Side-chain replacements in a minibinder against RimM

The starting design is a 94-residue minibinder that lays a short N-terminal strand and two helices against ribosome maturation factor RimM from Micavibrio aeruginosavorus.

Target sequence: MKGRDISNMTDKRICIGEITTAHGIRGQVRVRCFGDNPDSLHKYGPLYTSETGTETVTITLQSPNKGAWVARVKTKNGVVDDRNVAETMRGTMLWIDRSALPDIESDDEFYHTDLIGMDVADENGNAIGTVADVQNFGASDLLEIKPTEGGPTFYVPFADDFIQDVDMDARRIVVEMVEGLRGDK

Starting design: QYKIRPDSSSRYRKVTLSEIEKFLEYIKERIDPSSKVAKVFASILLKRVINLMEQNKNDKKARKLIKEVLEWLRENMRKNMSEEEREIIEILLQ

Computed backbone of the complex, before any changes:
């Protein structure tokens, strides 16, 4: 890892939550965490309020509320204590740099965001496409592949039966292209 | 065994019903029921419907979609499903 350039993987921002609405009259908000751990918003310190800008807030989670959290927001202007200010934050997405995520030491575990954009080849080395997205709806992960030759994307389950190799240094995934997988029905 | 670790994905997950509708449509349009991969896609779809049902016990739209998918699986993917999966579908449709 250290001997190779991975700057594209560490320069981007990832969205880890959303301020969904004001809560009460004293400047609190409701915040949703998108990861698997709702406490992750505390973990990373100041959070960016846009994908590309420099403005940040600090979120202090206070109590859980129906799959979200009641929280206080601190801006450069101090703690938000006014409902009208809190209302202006509705829909604000909360971002961190990718580099703030803990490193994964295992060779067989990956973040979703790290897989997007990887080249995909078949078991013979032929180019198939690129990973356009990773889909998980509370069950099995699927890679959505954009074919090299164009046309509609297709899904590959991210499971040992289909995934032969994931090379993070080369940014390449080798897939066993079982008949029917391409979705040519 | 490969594993994708959940992260703070840029993906916003508000529309679970819509995503299952899209996946059902993908399978209908793109996956040949006689293909070797049909078993895998049918199994994934069933698991996603079960998870939707557990998350949305009182939602009328969710219950309608769940019934539609289960009936479609029973009618169109029966031979791609294990005995256990077929039993689960019959129980859930009662």
């Amino acid at each position: 890892m250290k001997g190779r350039d991975i700057s594209n993987m560490t320069d981007k921002r990832i969205c880890i939550g959303e301020i969904t609405t004001a809560h009460g009259i004293r400047g609190q908000v409701r915040v949703r965490c998108f990861g698997d751990n709702p406490d992750s918003l505390h973990k990373y310190g100041p959070l960016y309020t846009s994908e590309t800008g420099t403005e940040t807030v600090t979120i202090t989670l206070q109590s859980p509320n129906k799959g979200a959290w009641v929280a206080r927001v601190k801006t450069k202007n101090g703690v938000v204590d006014d409902r009208n200010v809190a209302e202006t934050m509705r829909g604000t997405m909360l971002w961190i740099d990718r580099s703030a995520l803990p490193d994964i030491e295992s060779d067989d575990e990956f973040y979703h965001t790290d897989l997007i954009g990887m080249d995909v080849a078949d078991e013979n080395g032929n180019a198939i496409g690129t990973v356009a997205d990773v889909q998980n709806f509370g069950a099995s992960d699927l890679l959505e592949i954009k074919p090299t030759e164009g046309g509609p994307t297709f899904y590959v389950p991210f499971a040992d039966d289909f995934i032969q190799d994931v090379d993070m240094d080369a940014r390449r995934i080798v897939v066993e292209m079982v008949e029917g997988l391409r979705g040519d029905k | 065994q490969y594993k994708i670790r959940p992260d703070s994905s840029s993906r916003y997950r508000k529309v679970t019903l819509s995503e299952i509708e899209k996946f059902l449509e993908y399978i209908k349009e793109r996956i040949d029921p006689s293909s070797k991969v049909a078993k895998v896609f049918a199994s994934i779809l069933l698991k996603r419907v079960i998870n939707l049902m557990e998350q949305n016990k009182n939602d009328k739209k969710a219950r309608k979609l769940i019934k539609e998918v289960l009936e479609w699986l029973r009618e169109n993917m029966r031979k791609n499903m294990s005995e256990e999966e077929r039993e689960i579908i019959e129980i859930l449709l009662q």

The binder's strand pairs with the target backbone at Phe110. Its first helix runs past target Phe137 and Tyr155, and its second reaches Ser140, Pro157 and Leu181. All structures and changes in binding described here are computed, not measured. Each trial is compared with the parent sequence, the best design so far.

The first trial is S9L/R30Q. Binder Ser9 grazes the target, while Arg30 hydrogen-bonds to the backbone of target Thr153, Arg182 and Gly183. Predicted affinity decreases. Leu9 finds hydrophobic neighbours, including target Ile16 and Leu101, but Gln30 keeps only a backbone bond to Gly183. Losing arginine's reach and multiple donors may outweigh the new packing.

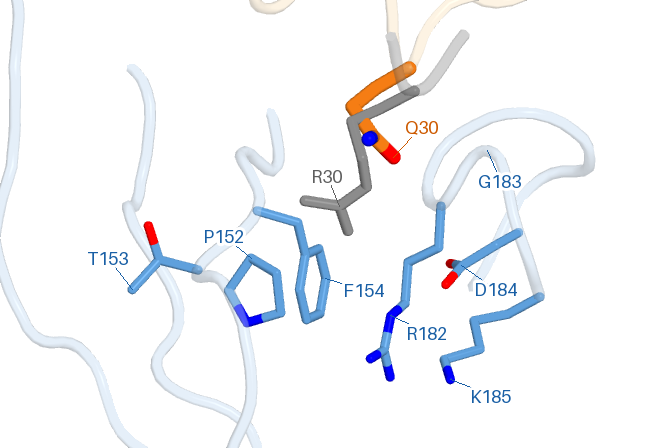
R30Q near target Thr153, Arg182 and Gly183, with the old side chain gray, the new one orange and target residues blue. Only one of the repeated predictions is pictured each time, with dashes for its possible hydrogen bonds; the text counts only contacts that most of the models share.

I44V shortens a second-helix side chain that rests on target Ser140 and Pro157. Predicted affinity falls sharply. Val44 hardly reaches the target, suggesting that the missing carbon is needed to fill this space.

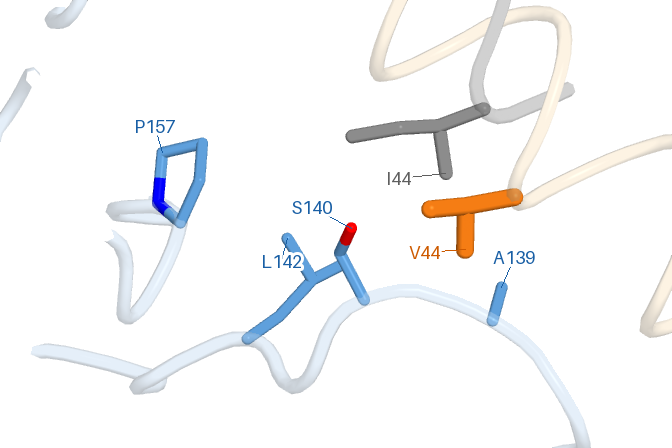
I44V beside target Ser140, Leu142 and Pro157.

In R13K/F23S, binder Arg13 has little contact to begin with, and Phe23 lies against target Leu142 and Tyr155. The pair underperforms in silico. Lys13 meets target Phe34, but Ser23 has no stable partner, so loss of the ring's hydrophobic packing is the likelier cause.

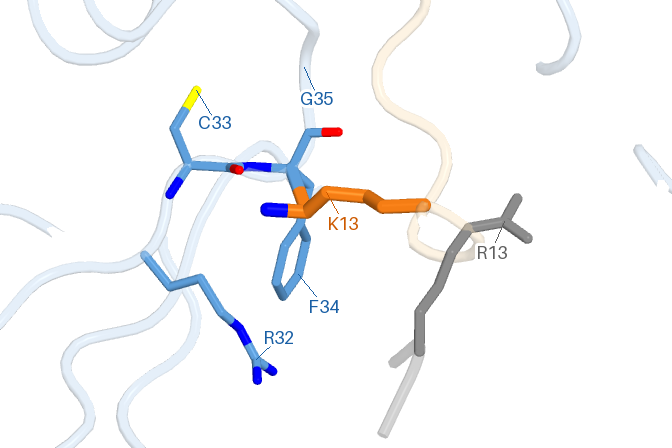
R13K near target Arg32, Phe34 and Gly35, with the old binder overlaid on the new pose.

Y12F/R30D alters binder Tyr12, which touches target Phe34, and the backbone-binding Arg30. The variant is expected to be a much weaker binder. Phe12 preserves its contact, whereas Asp30 loses the hydrogen bonds. A short carboxylate cannot donate to backbone carbonyls, which probably accounts for much of the drop.

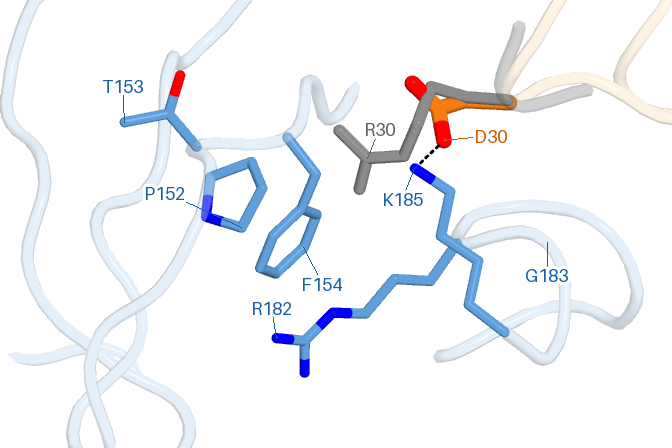
R30D near target Thr153, Arg182 and Gly183.

N51T replaces a second-helix asparagine bonded to the backbone of target Gly138. Predicted affinity is essentially unchanged, and the starting design remains the parent sequence. Thr51 only brushes target Phe137, so the bond appears dispensable.

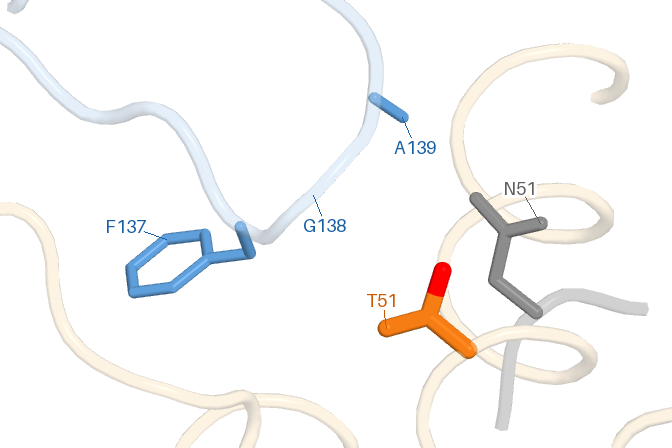
N51T beside target Phe137, Gly138 and Ala139.

Y2M/I4A/R11Y/V37A changes binder Tyr2 and Ile4, both against target Phe158; Arg11, salt-bridged to target Asp133; and Val37, against target Val178 and Leu181. Predicted affinity holds about level, and the set is not retained. Both alanines touch less of the target and the salt bridge disappears, but new backbone hydrogen bonds to target Asp160 and Glu179 may compensate.

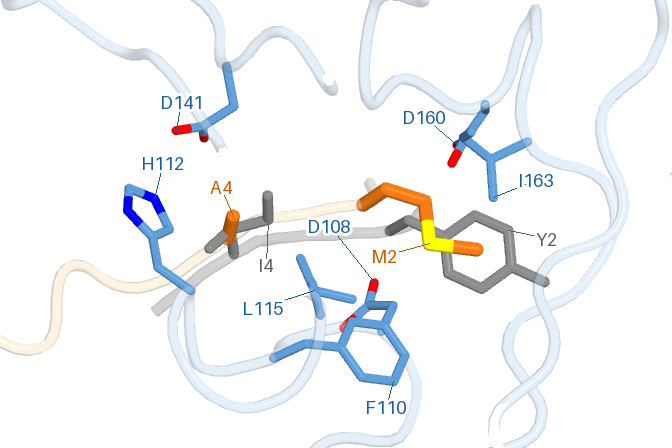
Y2M and I4A among target Phe110, Leu115, Asp141 and Asp160.

K47E reverses the charge of a second-helix residue that only skims target Ala139. Predicted affinity increases, and the variant becomes the parent sequence. Glu47 packs against Ala139 and hydrogen-bonds to both the backbone and side chain of target Ser140. This loop plausibly suits an acceptor better than lysine's amine.

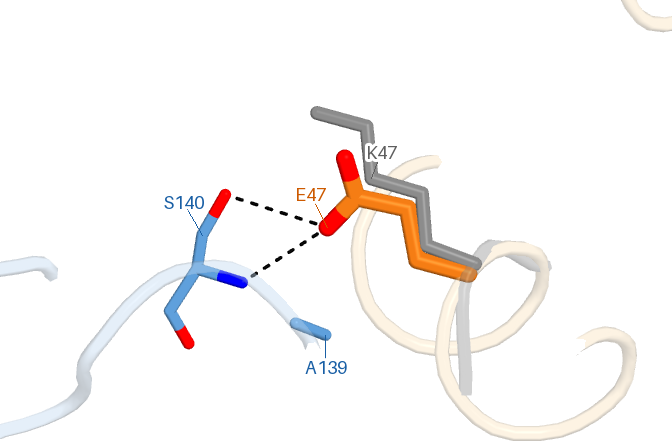
K47E beside target Ala139 and Ser140, with the old binder overlaid on the new pose.

R5Y/E19R/D32S/R48M removes the salt bridge from binder Arg5 to target Glu109. Of the other old residues, Glu19 and Arg48 touch target Phe137, and Asp32 is peripheral. The combination is predicted to weaken binding. Tyr5 offers Glu109 a neutral hydrogen bond, and Glu47 loses its bond to the Ser140 backbone. Either loss could contribute.

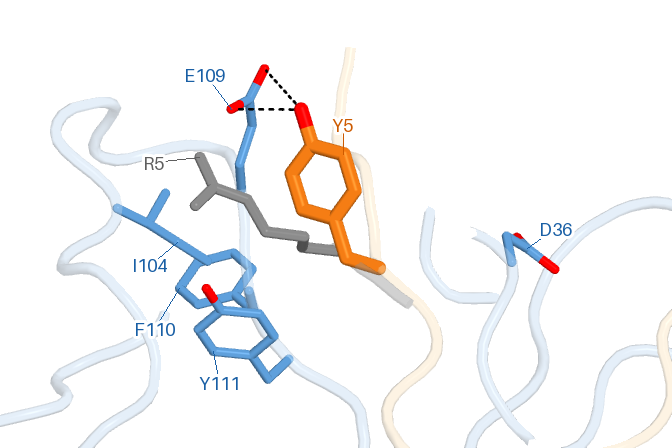
R5Y near target Ile104, Glu109 and Tyr111.

Y2R/D7N/V37P/R48A involves binder Tyr2, against target Phe110 and Phe158; Asp7, bonded to the backbone of target His112 and Thr113; Val37, beside target Leu181; and Arg48, on target Phe137. This set outperforms in silico and is carried forward. Arg2 forms a salt bridge with target Asp160, Pro37 keeps valine's contacts, Asn7 packs without the old bonds, and Ala48 makes little contact. Better charge pairing may help, although no replacement is isolated.

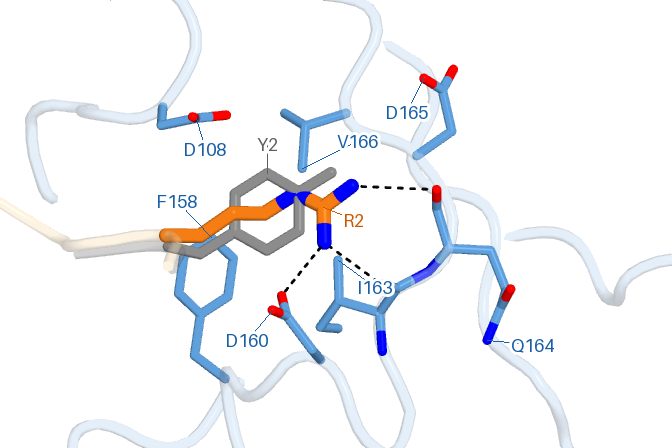
Y2R near target Phe158, Asp160 and Ile163.

P6K/E19G changes two marginal binder contacts, Pro6 near target Asp36 and Glu19 near target Phe137. Predicted affinity is higher, and both enter the parent sequence. The binder's N-terminal segment rearranges: Lys6 packs against target Phe158 and Ile163 and takes over the Asp160 salt bridge, while Arg2 moves to target His112. Gly19 remains marginal. Lysine's nonpolar stem and charged tip seem suited to this patch, though both replacements also shift the binder's charge toward positive, which may suit the acidic surface.

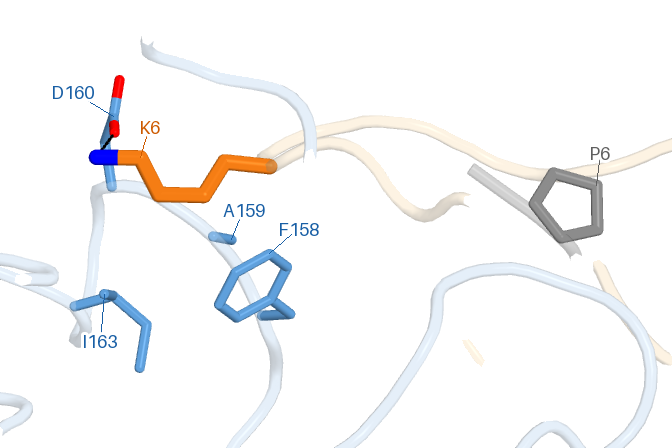
P6K near target Phe158, Asp160 and Ile163, with the old binder overlaid on the new pose.

In V40A/A48S, binder Val40 touches target Pro157 and Phe162, and Ala48 sits on target Gly138. Predicted affinity barely moves, and neither is kept. Ala40 gives up Pro157, while Ser48 adds a hydrogen bond to the target Phe137 backbone. Both effects may be small, or they may cancel.

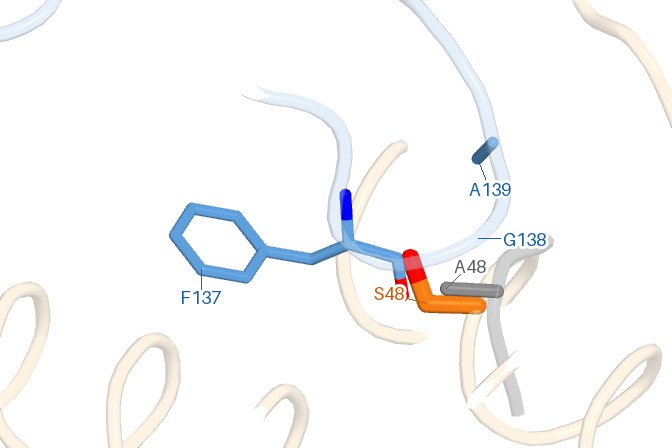
A48S beside target Phe137, Gly138 and Ala139.

Y26K replaces a first-helix tyrosine that packs against target Phe154 and Tyr155 and hydrogen-bonds to the Tyr155 backbone. Predicted affinity is lower. Lys26 bonds to target Thr153 instead and leaves Phe154, while binder Arg30 loses its own Thr153 bond. A flexible amine apparently cannot stand in for a ring bearing a well-placed hydroxyl.

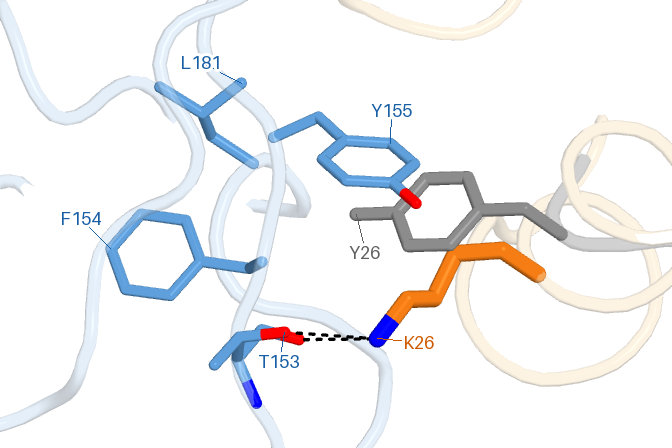
Y26K beside target Thr153, Phe154 and Tyr155.

Q1R/K22F alters binder Gln1, against target Ile16, Phe34 and Gly35, and Lys22, on target Phe137. The result is expected to be a weaker binder. Arg1 leaves its patch, and Phe22 reaches target Tyr155 as binder Phe23 loses it. The new ring may merely displace an existing one.

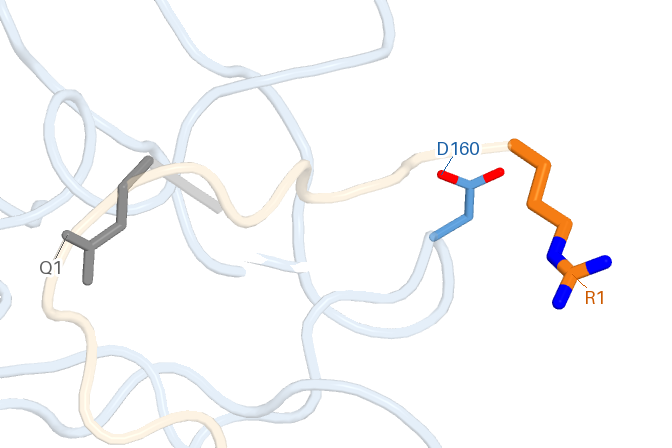
Q1R near target Asp160, with the old binder overlaid on the new pose.

R2G/E29Q/S35A/F41L covers binder Arg2, on target His112; Glu29, whose backbone bonds to target Lys185; the peripheral Ser35; and Phe41, against target Tyr155, Pro157 and Leu181. Predicted affinity decreases. Gly2 retains only a backbone bond, Gln29 loses contact, and both Leu41 and Phe23 fail to reach Tyr155. Thinner packing around that target ring is one possible cause.

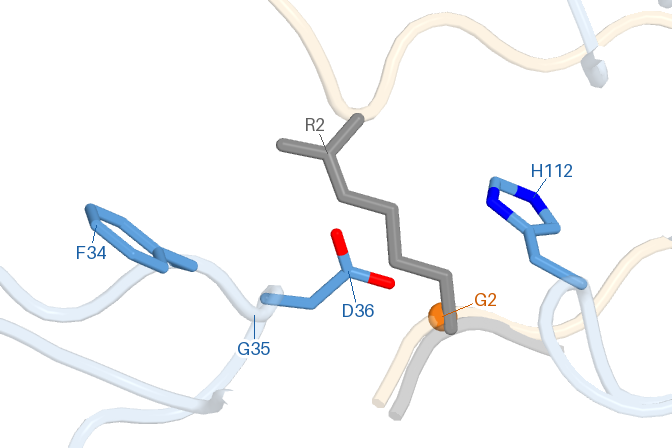
R2G near target Phe34, Asp36 and His112.

Y26I/E29D changes binder Tyr26, on target Phe154 and Tyr155, together with Glu29, at target Lys185. The pair is predicted to weaken binding considerably. Ile26 touches only Tyr155, without a hydrogen bond, and Asp29 has no steady partner. Neighbouring Phe23 and Arg30 also lose contacts, suggesting a looser first helix.

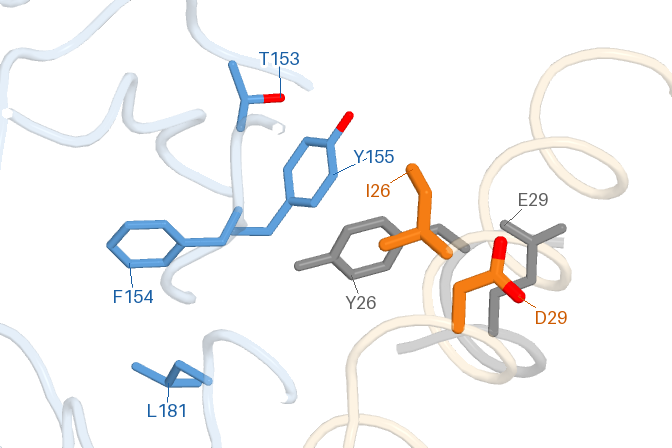
Y26I and E29D, with target Thr153, Phe154, Tyr155 and Leu181.

Y26W/E29D puts a larger ring in place of Tyr26 on target Phe154 and Tyr155, and again shortens Glu29 beside target Lys185. Predicted affinity is much lower. Trp26 packs against both rings but lacks the backbone hydrogen bond, and Asp29 again loses contact. Aromatic bulk seems insufficient, although the effect of E29D cannot be separated out.

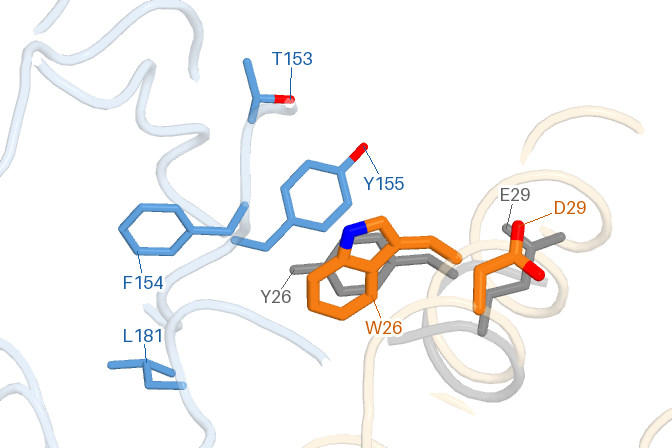
Y26W and E29D, with target Thr153, Phe154, Tyr155 and Leu181.

V40A alone trims the binder valine touching target Pro157 and Phe162. Predicted affinity stays about the same, and the parent sequence stands. Ala40 retains only Phe162, implying that this position's contact with Pro157 contributes little.

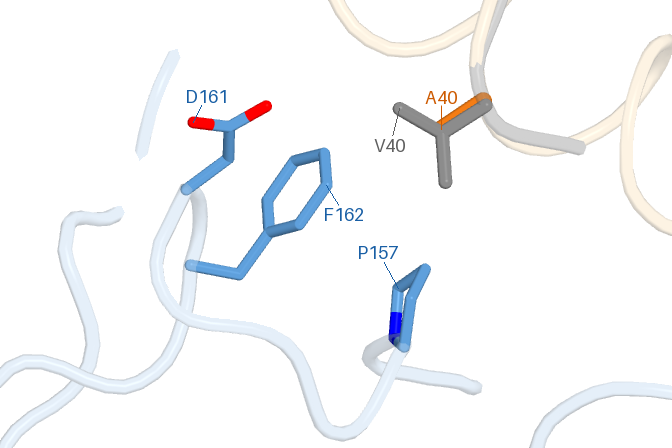
V40A beside target Pro157, Asp161 and Phe162.

R2S/R5Y/S9W/Y26M replaces binder Arg2, on target His112; Arg5, salt-bridged to target Asp108 and Glu109; Ser9, bonded to the target Ala139 backbone; and Tyr26, on target Phe154 and Tyr155. The variant underperforms by a wide margin in silico. The pose shifts, the salt bridges vanish, Trp9 finds no stable partner, and Met26 touches only Tyr155. These losses probably act together.

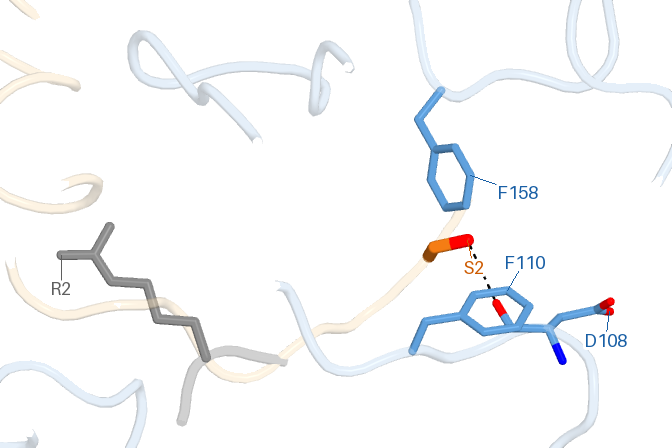
R2S near target Asp108, Phe110 and Phe158, with the old binder overlaid on the new pose.

The best design overall carries Y2R/P6K/D7N/E19G/V37P/K47E/R48A. Its interface is modelled with confidence, and its predicted affinity is far higher than that of the starting design.

Final design: QRKIRKNSSSRYRKVTLSGIEKFLEYIKERIDPSSKPAKVFASILLEAVINLMEQNKNDKKARKLIKEVLEWLRENMRKNMSEEEREIIEILLQ

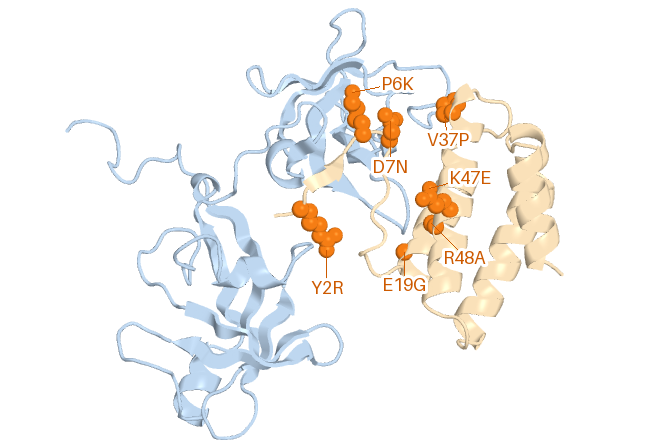
The final complex, with the target pale blue, the binder pale orange and side chains that differ from the start as orange spheres.

The predictions favor a binder that covers the target's hydrophobic surface around Tyr155 and Pro157 and bonds to the exposed backbone nearby. Isoleucine at binder position 44 and tyrosine at 26 have the clearest support, since each was replaced alone. Evidence from combined replacements also favors phenylalanine at 23 and 41, and arginine at 30 to reach the backbone of target Thr153, Arg182 and Gly183.

Along the binder's N-terminal segment, the predictions favor basic side chains at 5 and 6, facing target Asp108, Glu109 and Asp160. Glutamate is preferred to lysine at 47, although its bonds to target Ser140 do not persist in the final model. Binder positions 40 and 51 tolerate alanine and threonine, respectively. The changes to avoid are shortening Ile44, shrinking the rings around target Tyr155, giving up the hydrogen bond of Tyr26, and placing a short or acidic side chain at position 30.